A cysteine sat in a short loop at this site on bacterial S-ribosylhomocysteine lyase, with a glycine on one side and an arginine on the other. Nearby lay strands of mixed charged and hydrophobic character and a helix bearing histidines and a glutamate. The binder was an antibody Fv, numbered sequentially along each chain. Every structure and outcome here was computed, and none was measured.

The target: MEKIASFQVNHKKLNRGIYVSRFDEINGNYITTFDVRMKLPNREPVINIAELHTIEHLGATFLRNHPTKKDDIIYFGPMGCRTGFYLILKGKLESKDIVELMKEMFNFIK

The starting design: VH: EVQLLESGGDLIQPGGSLRLSCAASGVLFRILILSWVRQAPGKGLEWVSIIYVFGETFYADSVKGRFTISRDNSKNTLYLQMHSLRAEDTAVYYCARVRPDGYMDVWGKGTTVTVSS VL: DIVMTQSPSFLSASVGDRVTITCRASQGIIIYVAWYQQKPGKAPKLLIQAASTLQSGVPSRFSGSGSGTEFTLTISSLQPEDFATYYCQQHFDTPSTFGQGTKVEIK

Here is the predicted structure of the unmutated complex.
């Protein structure tokens, strides 16, 4: 079994945006964890609870029904700190690879 | 299929300490949100604690400062470290998988903690 | 903390009856209520989430409704295996909280 490099995002230095927070390898296949940060940790009010639920519900619905990506979605869920969401996808990806997916998702949520 | 199995329940004196374990199988453990829920004899369900994917933790006021939830992703195991146990901590302790919007769809069978002189 | 209040605490009914259990939240929680069934000596089993979404494998005689602060679980035709205690849970905010339970007895 090969060693997997994982990156932990330093919450005190993170700005809003899409960041790779972790890579994992399972049986020769990679999965990538993204930090979809919407509020600056420790510097802004957290996401409203009702808004958090709306984003989770509609975001999950969008991702589950996405015409080309639905089978690649492993996880979408809120951070406990309520400043953003984690998105986990199959593959070894970079933030730029999901920018359009996230734009589509947030447009769907509107 | 996700399966959860608790262990470590025991009879212990007030003021004592105990560590509960919850072993998970059939799933990628590191993406689980996990919670402890307890049930005193003849009573209802009481949420105890939750741990999120990257280790953020929250506790019921009744256990804050005395209980610590943790996870070891390399062992696929959730823990509840209990200190300063009181008679009112006597309960069956369940671990549960929490879905992103907060409901609990997989439960273990429970482990019994009895705090008695 | 959001307080969840169930009524009734006990319910006795015959096989075939329609049974309704009510759960009231101390503040608005939109639709974020789950319902659980627990039989003696067993772990709770999820029946419904988000007020009305039935879990896979749960018989269609179970249904849920409500929004805001008032929620109901309905069993349309009670069966012998439905003898259990039922709990509501708000899954809107942390700490998540449960109602005190409703014990359903078959007459």
């Amino acid at each position: 079994m090969e060693k997997i490099a994982s990156f932990q995002v330093n919450h005190k230095k993170l700005n809003r945006g899409i960041y790779v927070s972790r890579f994992d390898e399972i049986n020769g296949n990679y999965i990538t964890t993204f930090d979809v940060r919407m509020k600056l940790p420790n510097r802004e009010p957290v996401i409203n609870i009702a808004e958090l639920h709306t984003i989770e519900h509609l975001g999950a619905t969008f991702l589950r029904n996405h015409p080309t990506k639905k089978d690649d979605i492993i996880y979408f869920g809120p951070m406990g700190c309520r400043t953003g969401f984690y998105l986990i996808l199959k593959g070894k990806l970079e933030s730029k690879d999901i920018v359009e997916l996230m734009k589509e998702m947030f447009n769907f949520i509107k | 299929e996700v399966q959860l199995l608790e262990s470590g329940g025991d009879l212990i004196q007030p003021g004592g300490s105990l560590r509960l374990s919850c072993a998970a199988s059939g799933v990628l453990f590191r993406i689980l949100i996990l919670s402890w829920v307890r049930q005193a004899p003849g009573k209802g369900l009481e949420w105890v604690s939750i741990i999120y994917v990257f280790g953020e933790t929250f506790y019921a006021d009744s256990v804050k400062g005395r209980f610590t939830i943790s996870r070891d992703n390399s062992k696929n195991t959730l823990y509840l470290q209990m200190h300063s146990l009181r008679a009112e901590d006597t309960a069956v302790y369940y671990c549960a998988r929490v879905r992103p919007d907060g409901y609990m769809d997989v439960w273990g069978k429970g482990t019994t903690v009895t705090v008695s002189s | 903390d959001i307080v969840m209040t169930q009524s009734p605490s006990f319910l006795s009914a015959s096989v075939g009856d329609r049974v309704t259990i009510t759960c009231r939240a101390s503040q608005g929680i939109i639709i974020y209520v789950a319902w659980y069934q627990q039989k003696p000596g067993k772990a709770p089993k999820l029946l419904i989430q988000a007020a009305s979404t039935l879990q896979s494998g749960v018989p269609s005689r179970f249904s849920g409704s409500g929004s805001g602060t008032e929620f109901t679980l309905t069993i349309s035709s009670l069966q012998p295996e439905d003898f259990a205690t039922y709990y509501c849970q708000q899954h809107f905010d942390t700490p998540s909280t449960f109602g005190q339970g409703t014990k359903v007895e078959i007459k």

Each mutant was compared with the reference, meaning the best design up to that point, initially the starting one.

## Mutant 1: arginine to aspartate

Heavy-chain R30→D, in CDR-H1, was predicted to destabilize the complex severely. The arginine had lain against target R22 and D24 on a strand, forming a salt bridge with D24 and a hydrogen bond to T33. The mutant could not be placed reliably, so its contacts were unknown. Aspartate probably turned the attraction to D24 into repulsion, a cost that easing the like-charge encounter with R22 did not repay.

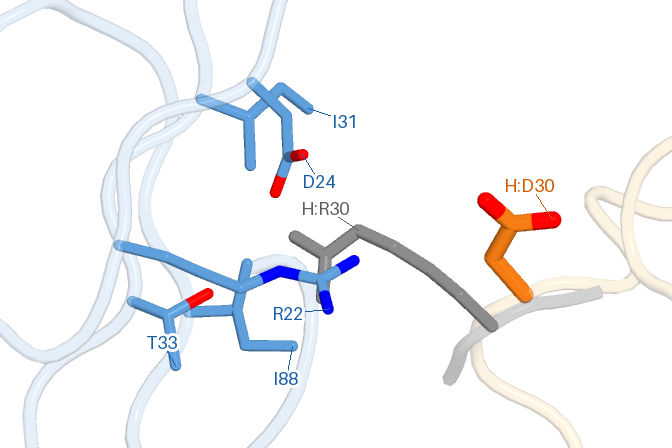
Heavy-chain R30→D near target R22, D24 and T33, with the old side chain gray, the new one orange and target residues blue. Here and below, any dashes link polar atoms that lie close in one sampled model; a bond that most other predictions lack is treated as absent in the text.

## Mutant 2: three charges

Heavy-chain R30→F, E56→D and D101→M together gave a predicted loss. Phenylalanine could not keep the salt bridge to target D24. Heavy-chain E56, in CDR-H2, had hydrogen-bonded to the backbone of target G80, which the shorter aspartate might not reach. Methionine removed a CDR-H3 charge that had sat close to the like-charged target E56. No dependable model emerged, and the swaps' effects could not be separated.

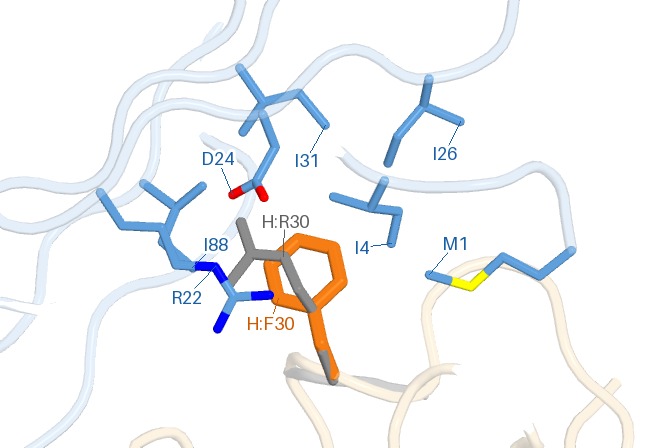
Heavy-chain R30→F near target R22, D24 and I26.

## Mutant 3: tyrosine to leucine

The calculation disfavored light-chain Y32→L. This CDR-L1 tyrosine had rested against target H53 on the helix. The mutant's placement was uncertain, but leucine plausibly offered the histidine a poorer surface than a flat aromatic ring did.

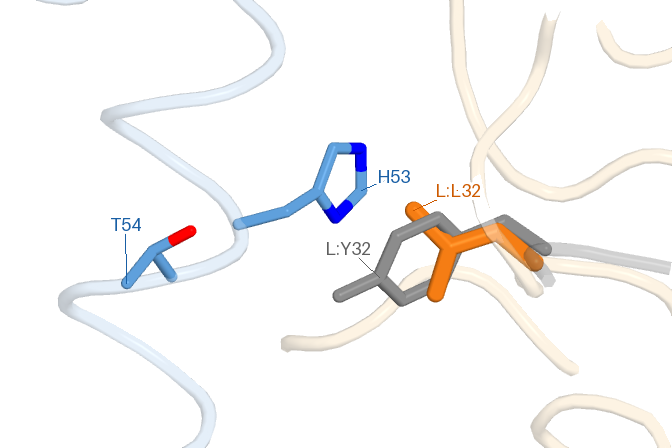
Light-chain Y32→L beside target H53 and T54.

## Mutant 4: across the heavy-chain loops

A large predicted loss followed heavy-chain R30→N, Y52→M and P100→L. Asparagine lacked the charge to pair with target D24, and methionine replaced a ring that had leaned on target G80. The CDR-H3 proline had nestled against target E56, Y75 and G77, where leucine might have been too bulky. Without a trustworthy structure, any of these remained possible causes.

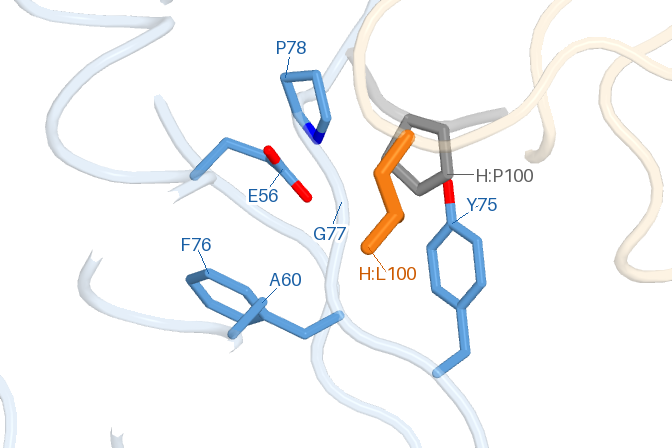
Heavy-chain P100→L, laid onto the earlier design's pose, near target E56, Y75 and G77.

## Mutant 5: phenylalanine to leucine

For light-chain F92→L, in CDR-L3, the predicted effect was negative. Leucine still touched target I49 and H53 and kept the backbone hydrogen bond to H53. Elsewhere, heavy-chain R30 lost its hydrogen bond to target T33. The local contacts did not explain the result, though the larger ring may have covered the helix better.

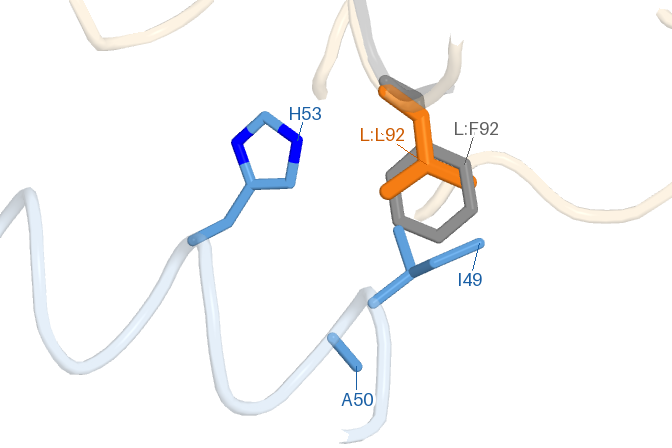
Light-chain F92→L against target I49, A50 and H53.

## Mutant 6: aspartate to tryptophan

Light-chain D93→W was strongly disfavored by the calculation. The CDR-L3 aspartate had contacted target I49 and formed a salt bridge with R82, in the cysteine's loop. Tryptophan left no convincing arrangement of the complex. It probably both forfeited the charge pair and crowded a space suited to a short side chain.

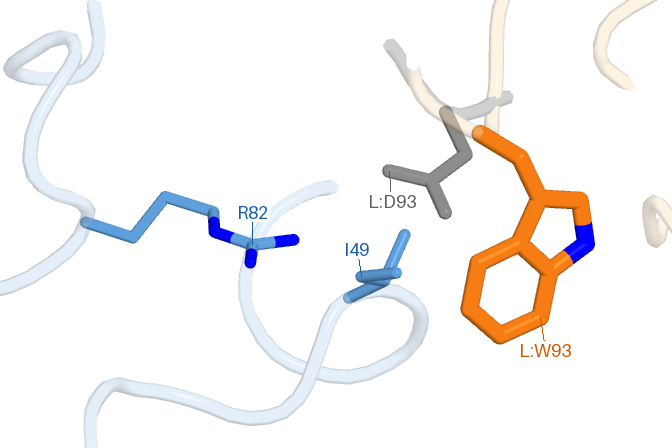
Light-chain D93→W, laid onto the earlier design's pose, near target I49 and R82.

## Mutant 7: lysine, leucine and methionine

Combining heavy-chain R30→K and E56→L with light-chain D93→M was predicted to destabilize the complex greatly. Lysine kept the positive charge facing target D24 but lacked arginine's broad hydrogen-bonding group. Leucine could not replace the side-chain hydrogen bond to target G80, nor methionine the salt bridge to target R82. The binding geometry was unresolved, and lysine's own effect stayed unknown.

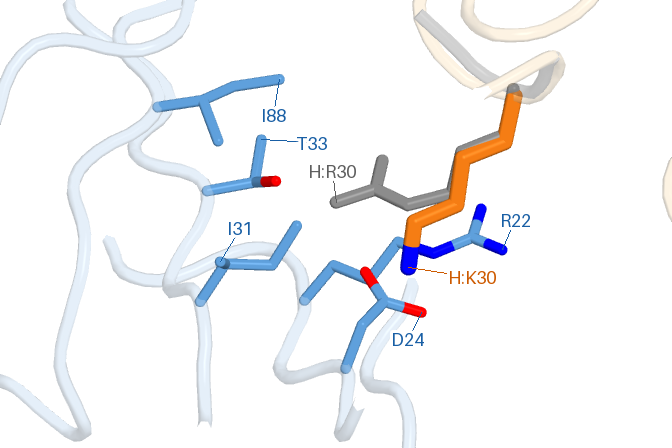
Heavy-chain R30→K, laid onto the earlier design's pose, near target R22, D24 and T33.

## Mutant 8: three aromatic rings

Heavy-chain F54→G and F58→I, with light-chain Y32→R, produced a steep predicted loss. In CDR-H2, F54 had lain against target R22, T33 and Y86, and F58 against G80. Light-chain Y32 had covered target H53. Removing all these rings likely stripped away too much contact surface, although no reliable model showed which mattered most.

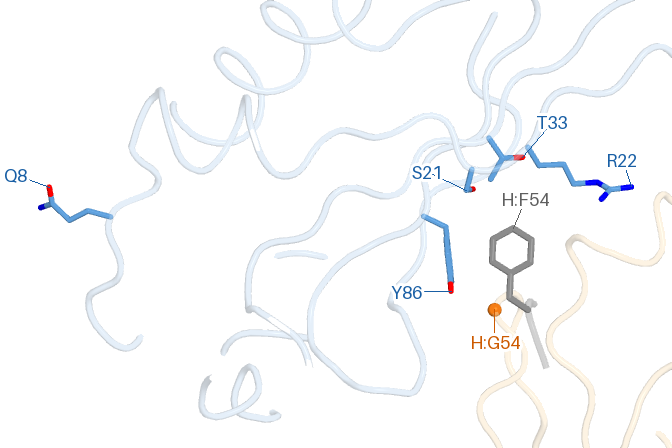
Heavy-chain F54→G near target R22, T33 and Y86.

## Mutant 9: valine, lysine and aspartate

The predicted effect of heavy-chain I31→V, F54→K and E56→D was strongly negative. Valine shortened a CDR-H1 side chain that had touched target I88, lysine brought positive charge to a spot beside target R22, and aspartate had less reach toward target G80. These were only candidate explanations, since the mutant had no well-defined placement.

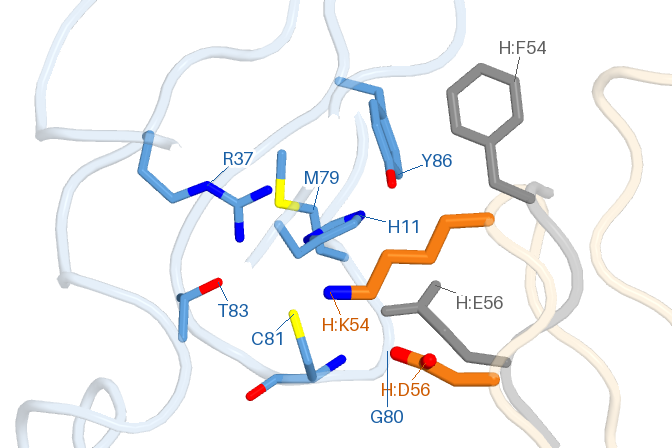
Heavy-chain F54→K and E56→D, laid onto the earlier design's pose, near target G80, C81 and Y86.

## Mutant 10: resizing hydrophobic side chains

Heavy-chain I33→V, F54→L and F58→W were together predicted to stabilize the complex. Valine, like isoleucine, only grazed target Y75. Leucine stayed against target R22 and Y86 but let go of T33. Tryptophan kept the contact with target G80 and added a hydrogen bond to its backbone, which phenylalanine's ring could not donate.

Elsewhere, heavy-chain R30 gained a backbone hydrogen bond to target R22 and lost its bond to T33, while heavy-chain E56 gained one to target Y86. Light-chain H91 lost its backbone hydrogen bond to target H53. The heavy chain may have settled into a better fit, but no single swap could be credited. All three were carried forward in the new reference.

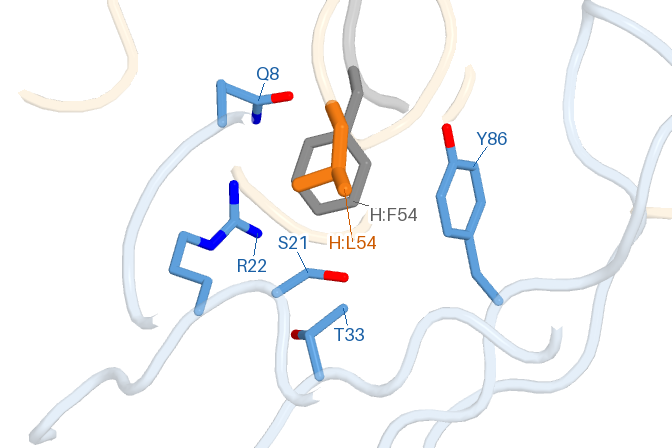
Heavy-chain F54→L near target R22, T33 and Y86.

## Mutant 11: two acids and a proline

The calculation heavily disfavored heavy-chain E56→R and P100→L combined with light-chain D93→S. In the reference, heavy-chain E56 had hydrogen-bonded to target Y86 and the backbone of G80 and C81. Arginine, a donor, was a poor substitute for that acceptor. Serine gave up the charge facing target R82, and leucine again replaced the compact proline. The structure was too uncertain to apportion the loss.

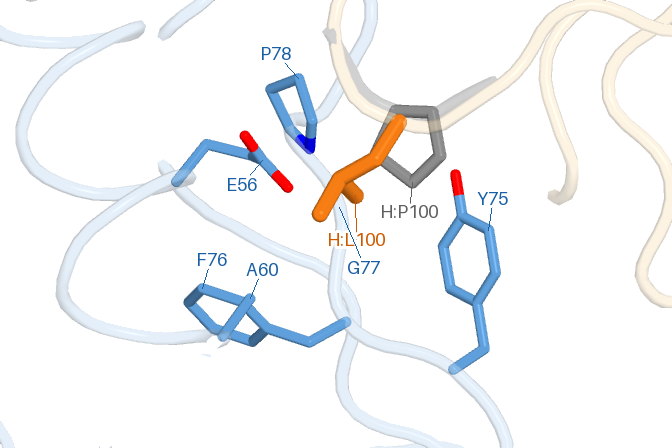
Heavy-chain P100→L, laid onto the earlier design's pose, near target E56, Y75, F76 and G77.

## Mutant 12: CDR-H2 and CDR-L3

Heavy-chain Y52→F and V53→P, alongside light-chain D93→E, brought a large predicted loss. Phenylalanine removed the hydroxyl from the ring beside target G80. Valine had touched target Y75 and Y86, and proline there might have distorted the loop. Glutamate kept the charge facing target R82 but lengthened the side chain. The mutant did not settle into a credible pose, leaving the cause open.

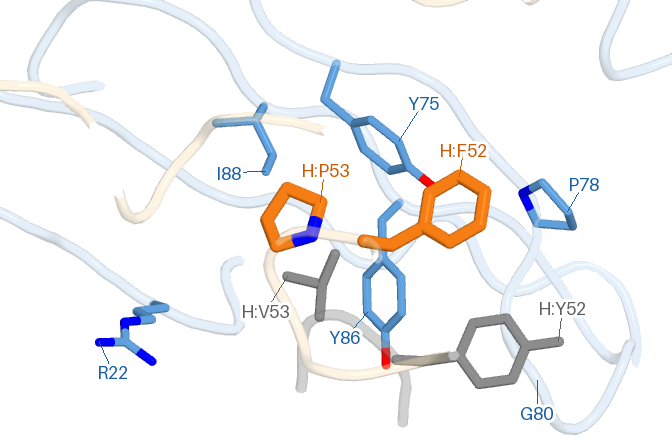
Heavy-chain V53→P and Y52→F near target Y75, G80 and Y86.

## Mutant 13: aspartate to arginine

Heavy-chain D101→R yielded a large predicted gain. The aspartate had sat close to target E56 on the helix, acid facing acid, whereas arginine formed a salt bridge with it. Exchanging repulsion for attraction was the likely reason. Methionine had also removed that repulsion in mutant 2, but it offered no charge pair and came with other swaps.

Heavy-chain V33 now pressed against target Y75, heavy-chain Y52 reached target Y86, and heavy-chain V53 made a backbone hydrogen bond to target R22. Heavy-chain W58 lost its hydrogen bond to target G80. This mutant became the reference.

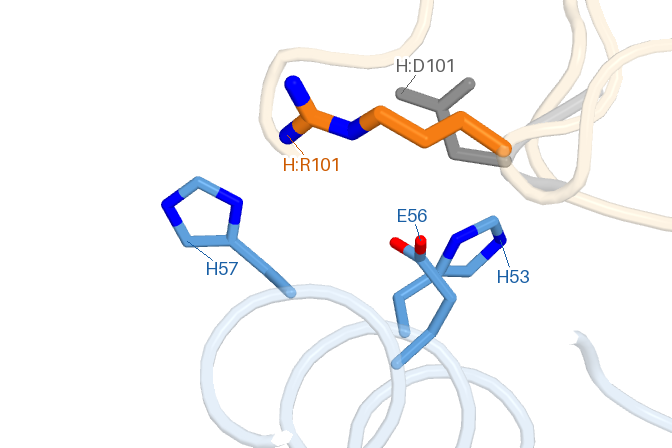
Heavy-chain D101→R near target H53, E56 and H57.

## Mutant 14: tyrosine to glutamine

Light-chain Y32→Q was predicted to destabilize the complex. Glutamine still contacted target H53, and heavy-chain R101 even gained a hydrogen bond to target H57, so the contacts alone did not account for the loss. Together with the leucine result, it suggested that H53 was best met by an aromatic ring.

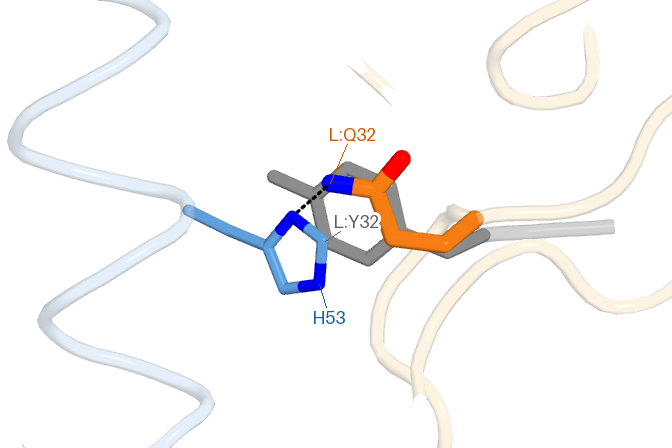
Light-chain Y32→Q beside target H53.

## Mutant 15: glycine, alanine and isoleucine

Heavy-chain L28→G and P100→A, with light-chain T94→I, left the predicted stability essentially unchanged. Glycine kept only a trace of leucine's contact with target I26. Alanine held on to target Y75 but lost E56, F76 and G77. Isoleucine brushed target G80, where threonine had made no steady contact, and heavy-chain E56 newly touched target M79. The lost packing was either dispensable or offset by these additions. The reference was retained.

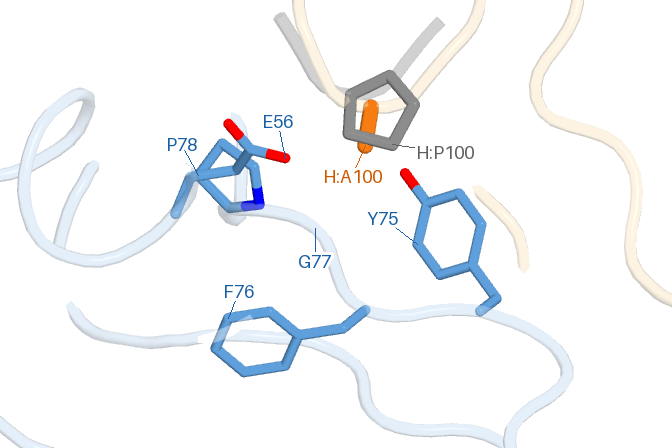
Heavy-chain P100→A near target E56, Y75, F76 and G77.

## What the target wanted

The best design was mutant 13, carrying heavy-chain I33→V, F54→L, F58→W and D101→R. It was strongly favored over the start by the calculation, and its interface was modelled with confidence.

Its sequence: VH: EVQLLESGGDLIQPGGSLRLSCAASGVLFRILVLSWVRQAPGKGLEWVSIIYVLGETWYADSVKGRFTISRDNSKNTLYLQMHSLRAEDTAVYYCARVRPRGYMDVWGKGTTVTVSS VL: DIVMTQSPSFLSASVGDRVTITCRASQGIIIYVAWYQQKPGKAPKLLIQAASTLQSGVPSRFSGSGSGTEFTLTISSLQPEDFATYYCQQHFDTPSTFGQGTKVEIK

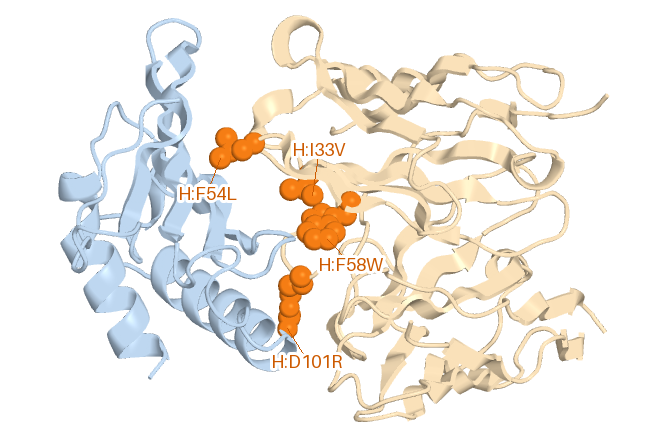
The whole final complex, with the target pale blue, the binder pale orange and side chains that differ from the start as orange spheres.

Above all, the predictions favored matching the target's charges: heavy-chain R30 for target D24, heavy-chain R101 for target E56, and light-chain D93 for target R82. Each was supported by a single swap.

They also favored aromatic rings at light-chain 32 and 92, around target H53. Less certainly, because the swaps came in groups, they favored glutamate at heavy-chain 56 for the backbone of target G80 and C81, flanked by rings at heavy-chain 52 and 58. Hydrophobic side chains at heavy-chain 31, 33, 53 and 54 suited the strand surface around target Y75, Y86 and I88. Heavy-chain 100 appeared to suit a compact residue, proline or alanine.

The things to avoid, by these predictions, were acids facing target D24 or E56, a bulky neutral group facing R82, and the loss of either ring beside H53.